User: The target is a winged helix-turn-helix transcriptional regulator from Comamonadaceae.

Target sequence: MKASAPKTRADSLKQPSPWDKLAADGHGLEVPDFLTTLVVNTGNALKRHVTLPYAREFGLSMAEWRILSVLAHAREIPFSRLVVAAATDKGQLSRMLRSMQERGLVKTVSEGAGSRKKVTCFVSPQGLKLYNQVMPIARKRQAEMIGHLSADERRVIYGALRRLQSLCGPQDEDSAWEE

Starting minibinder: MDEEEREAFKDFLRDMEEKKGFSAMLKTFYYFYKDSKNPEDLLEVFREAQGEEALEAFLEYKREQ

Predicted structure:
């Protein structure tokens, strides 16, 4: 039995790409190779392959896991900020929080009256317990997926993603896209 | 409340005090306390996390609500 020569992941970084000789007006760039197309499709595939299995194992949808993880990290957060952090609309978030509160995972508190009412969202003790149970599994699954990348690939992709996020800035609560 | 929930809540209260201060922690605990079906259990968890002097401060805060 003959062992194959070691394969390096540097070969994928040296392959030509449609971004190598990108014209200023983007001439010739096709939609499947758009930055946004690749990032969105990859993100969705990772959510289905990595996140969904461990969230579902604990009876959580991907959206519920996201809400729980934001609340567990923040301990408390205004509803308006949670809408941004969960990347969802107010109506959907309100329904999910109500369901999660019925399960004892979160608590919402209203202060003030009328149009000045402010809603604050908290993780509950039961919610924090659940979060602590999921996290070791979540970390392991994330590390396994990242482990398929070479050391160079990890460094490049992490740096590039953080730079793109910085260029786009934080999500604006008052964005032109109203729910 | 089981042992894991108790430890998580004690950690939550300590973290809240460290990050937001004692008054904010009391206000937050009151929100959980007033809706609790077992408030005596929560008072014991609070005492374990914050101590007897803090519990007395909470009871005074509660009376003012």

All structures and binding outcomes here are computed from models of the interface rather than measured. What does F9H+F12L+D35E do to the binder?

Reply: Predicted affinity falls sharply. In the parent sequence, the first helix sets Phe9 against target Pro125 and Phe12 against target Arg75, Val123 and Leu128, while Asp35 in the second helix pairs with target Lys107. The variant cannot be placed reliably. Losing hydrophobic bulk may matter, but no single change can be blamed.

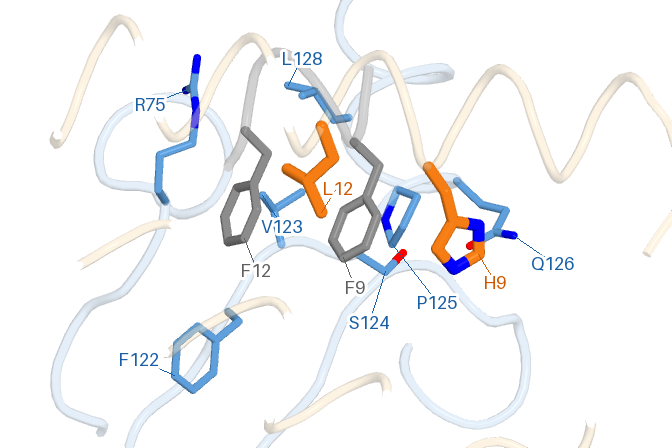
F12L and F9H near target Arg75, Val123, Pro125 and Leu128, with old side chains gray, new ones orange and target residues blue. Throughout, dashed lines are the polar contacts of just the one model drawn; the text follows the consensus of the predictions, so the two can differ.

User: What about K20V+T28D+Y31K?

Reply: This variant is expected to be a much weaker binder. Originally, Lys20 forms a salt bridge with target Glu76, and Thr28 and Tyr31 rest on target Phe122. No dependable binding position emerges, possibly because the new charges suit that aromatic surface poorly.

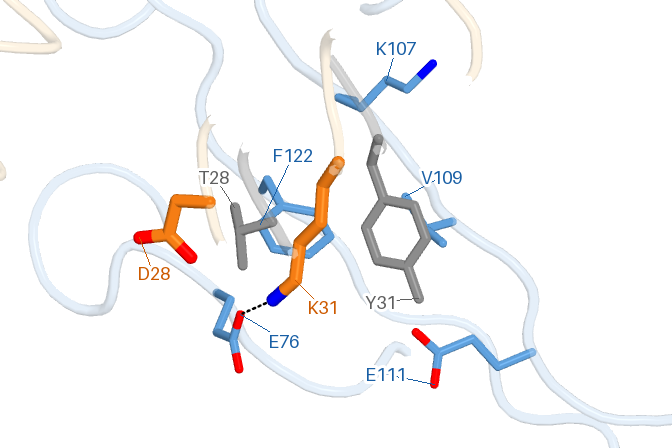
Y31K and T28D beside target Glu76, Val109, Glu111 and Phe122.

User: And F32L alone?

Reply: Predicted affinity decreases greatly. Phe32, in the second helix, lies against target Lys107, Phe122, Ser124 and Pro125, and with leucine the docking becomes uncertain. Hydrophobicity alone seems insufficient without the broad, flat ring.

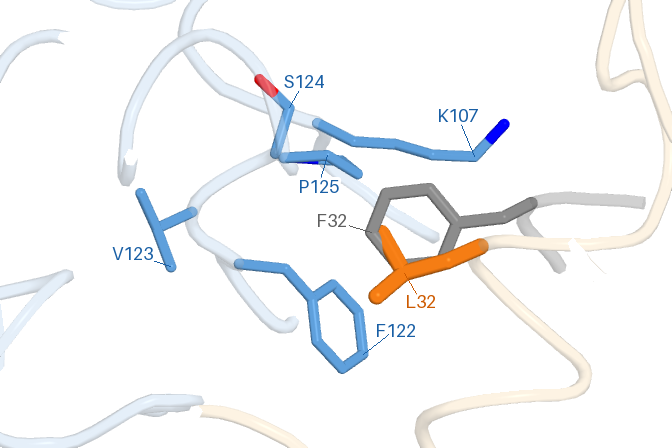
F32L with target Lys107, Phe122, Ser124 and Pro125.

User: How does Y31R fare?

Reply: The predicted effect is negative. Tyr31 covers Val109 and Phe122 on the target's strands, hydrogen-bonds to its Glu111 and shares a backbone hydrogen bond with its Lys107. Arginine could in principle pair with the glutamate, but no trustworthy arrangement appears, suggesting that charge cannot replace the ring's packing.

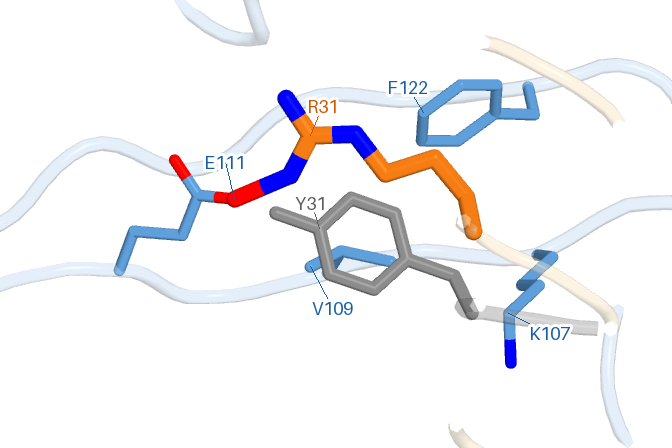
Y31R with target Lys107, Val109, Glu111 and Phe122.

User: What happens with D15Y+F32Q+D35Y?

Reply: It is expected to reduce affinity substantially. The changes remove the Phe32 ring and the salt bridges from Asp15 and Asp35 to target Arg75 and Lys107, respectively. Any of these losses could contribute, and the modelled complex is too uncertain to show replacement contacts.

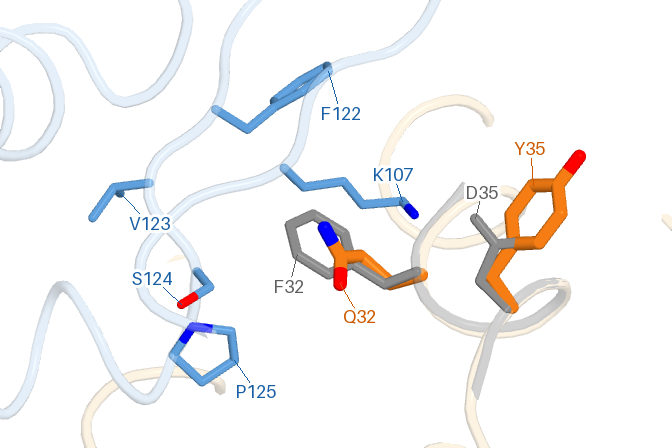
F32Q and D35Y, overlaid on the parent's pose, near target Lys107, Phe122 and Pro125.

User: What does K20D do?

Reply: Predicted affinity is essentially unchanged, so the parent sequence stays. This first-helix position trades its salt bridge with target Glu76 for a glancing contact with target Arg75, suggesting that the bridge is dispensable.

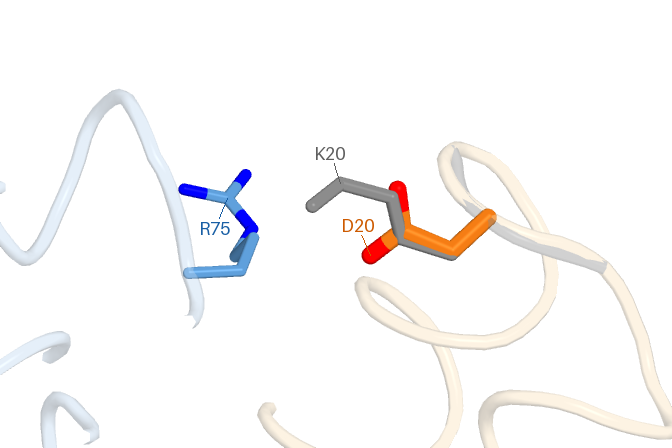
K20D near target Arg75, with the old binder overlaid on the new pose.

User: And K19H+F22L+S36D?

Reply: Predicted affinity rises, and this variant becomes the parent sequence. Lys19 has no consistent partner, whereas His19 hydrogen-bonds to and leans against Arg75 in a target loop. Binder positions 22, in the second helix, and 36, in a loop, make no lasting target contact before or after. His19 is the plausible contributor, although the gain belongs to the three changes together.

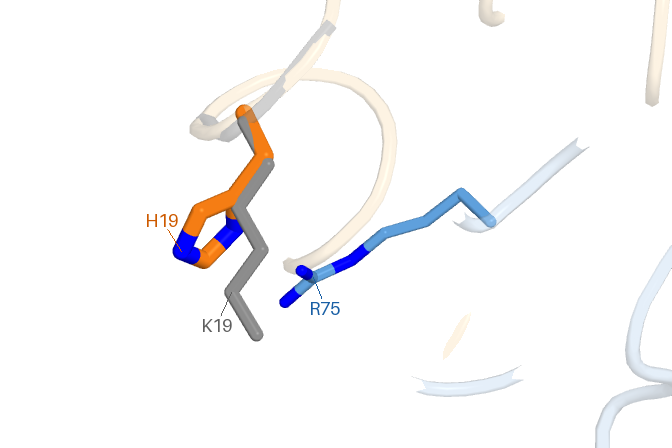
K19H near target Arg75, with the old binder overlaid on the new pose.

User: What about D15E+F32Y+L55F?

Reply: The predicted effect is strongly negative against the new parent sequence. The changes lengthen Asp15, which meets target Arg75 and Leu128, add a hydroxyl to Phe32 beside target Lys107, Ser124 and Pro125, and enlarge Leu55, off the interface in the fourth helix. The variant's placement is unresolved, so crowding at binder position 32 is only one possibility.

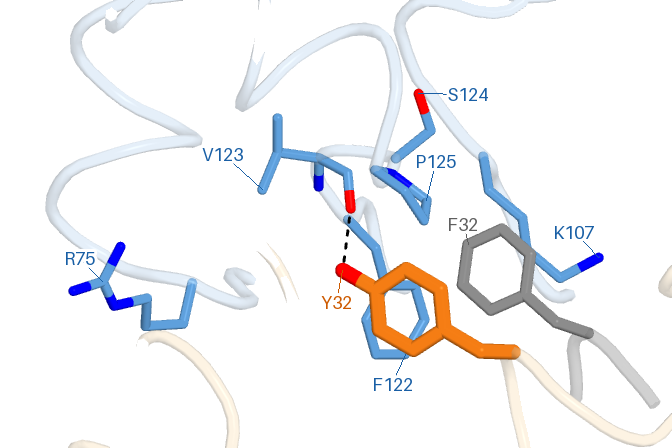
F32Y with target Lys107, Phe122, Ser124 and Pro125.

User: How about F9L+Y31F+F32Y?

Reply: Predicted affinity falls steeply, with no credible docking. The binder loses the Phe9 ring over target Pro125 and the Tyr31 hydroxyl that can bond to target Glu111. F32Y again accompanies a large loss, which casts suspicion on it without isolating it.

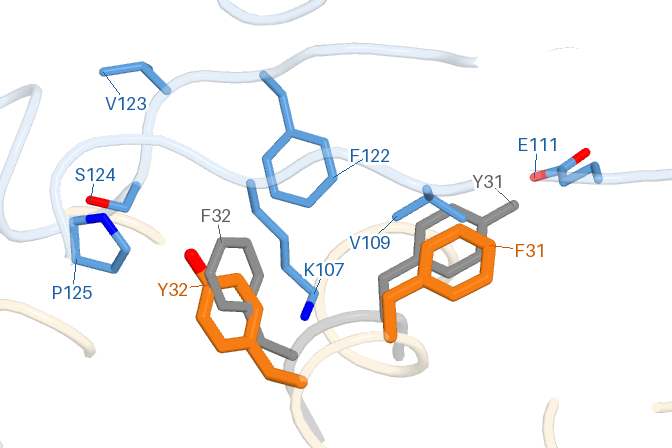
Y31F and F32Y with target Lys107, Glu111, Phe122 and Pro125.

User: What does E64R do?

Reply: The predicted effect is neutral, and the change is not kept. Neither residue at this fourth-helix position engages the target consistently, which probably explains why reversing the charge matters so little.

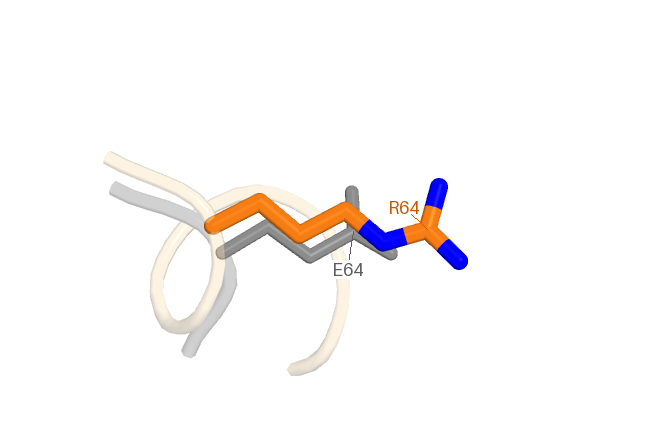
E64R, with no target residue close enough to draw.

User: And E4W?

Reply: Predicted affinity decreases. Glu4, early in the first helix, forms a salt bridge with Lys129 on a target helix. Tryptophan instead lies against target Gln126 and Lys129, and binder Ala8 gains contact with target Pro125. The added packing apparently does not repay the lost charge pair.

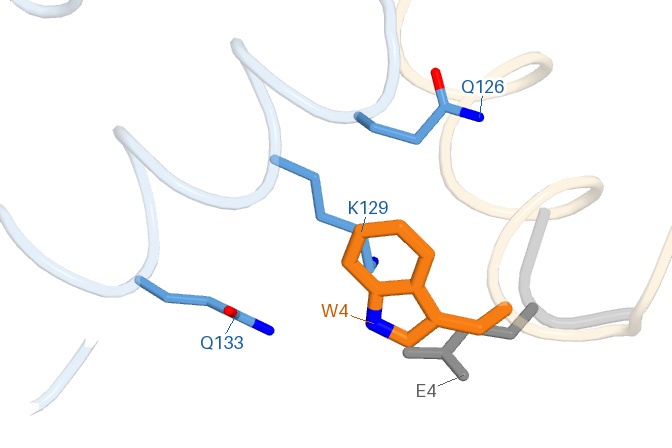
E4W beside target Gln126, Lys129 and Gln133.

User: What happens with H19E?

Reply: A much weaker binder is expected. Glu19 replaces histidine's hydrogen bond and packing with a salt bridge to target Arg75, but binder Asp15 loses both its own bridge to that arginine and its contact with target Leu128. The two acids may compete for one partner.

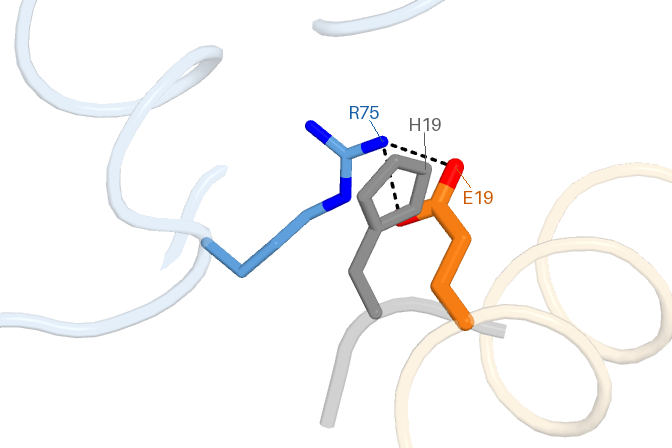
H19E beside target Arg75.

User: How does K27P fare?

Reply: Predicted affinity holds about level, and the parent sequence is retained. Neither its Lys27 nor the proline keeps hold of the target, though binder Lys20 gains a salt bridge and Thr28 a hydrogen bond, both with target Glu76. These might offset a cost of proline in the second helix.

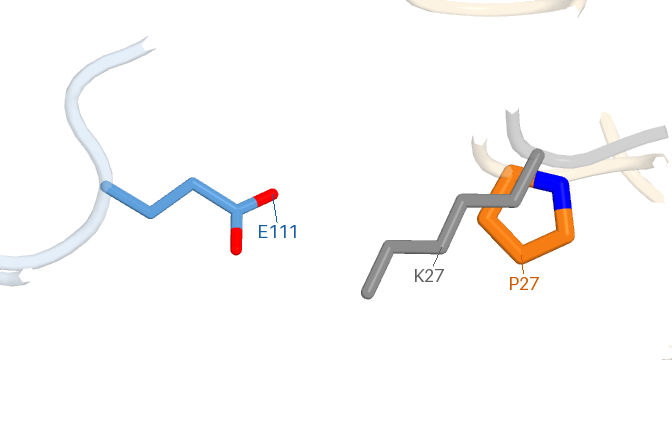
K27P near target Glu111.

User: What about Y31H?

Reply: This change is expected to reduce affinity. Histidine still touches target Val109 and Phe122 and hydrogen-bonds to target Glu111, but lacks tyrosine's packing against that glutamate. The smaller, more polar ring probably covers the strands less well.

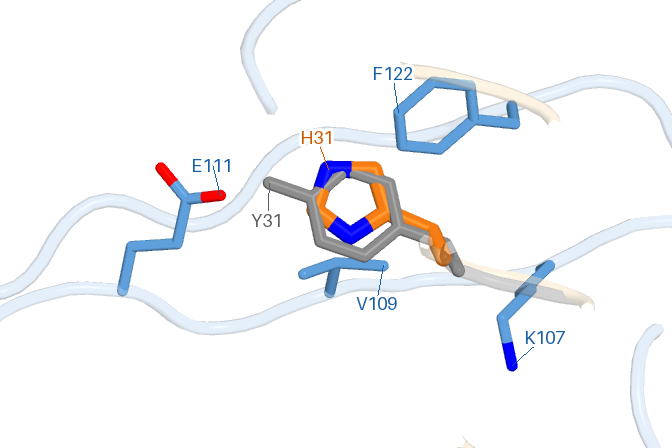
Y31H with target Lys107, Val109, Glu111 and Phe122.

User: And D35E alone?

Reply: Predicted affinity falls. Both acids form a salt bridge with target Lys107, so the contacts do not explain the loss. The longer, more flexible glutamate may cost more to hold in place.

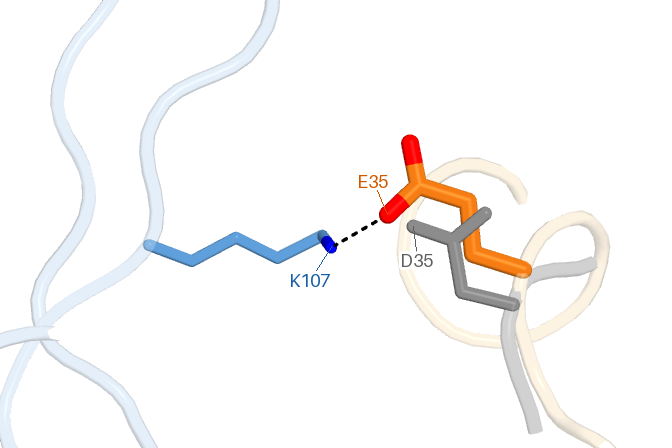
D35E beside target Lys107.

User: What does M16I do?

Reply: Predicted affinity increases, and the change joins the parent sequence. Both residues rest against target Arg75 from the first helix, so the contacts offer no clear reason. The less flexible isoleucine may present a firmer surface.

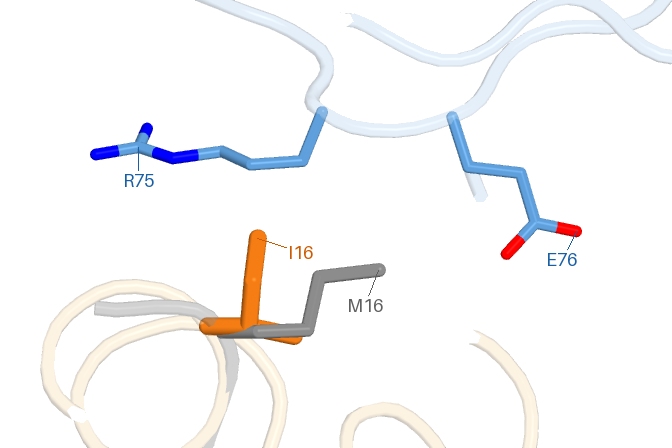
M16I near target Arg75 and Glu76.

User: Which design is best overall?

Reply: The one carrying M16I+K19H+F22L+S36D, which is expected to be a much stronger binder than the starting design.

Its sequence: MDEEEREAFKDFLRDIEEHKGLSAMLKTFYYFYKDDKNPEDLLEVFREAQGEEALEAFLEYKREQ

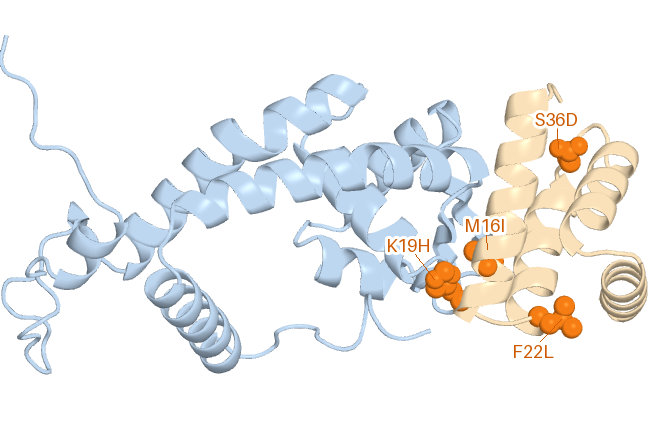
The whole final complex, with the target pale blue, the binder pale orange and side chains that differ from the start as orange spheres.

User: What does this target want from a binder?

Reply: The predictions favor an aromatic core on two binder helices. Phe32 meets target Lys107, Ser124 and Pro125, while Tyr31 covers target Val109 and Phe122 and hydrogen-bonds to its Glu111. Single changes support both choices. Binder Phe9 and Phe12 around target Pro125, and Thr28 on target Phe122, extend the packing, though they are changed only in combinations.

Around target Arg75, the favored binder set is isoleucine at 16, histidine at 19 and aspartate at 15. At the edges, the predictions prefer binder Glu4 facing target Lys129 and the short Asp35 facing target Lys107. Binder positions 20, 27 and 64 tolerate the single changes tried.

The predictions argue against replacing the binder's core rings, lengthening Asp35, trading Glu4 for a bulky aromatic, or adding an acid at 19 beside Asp15.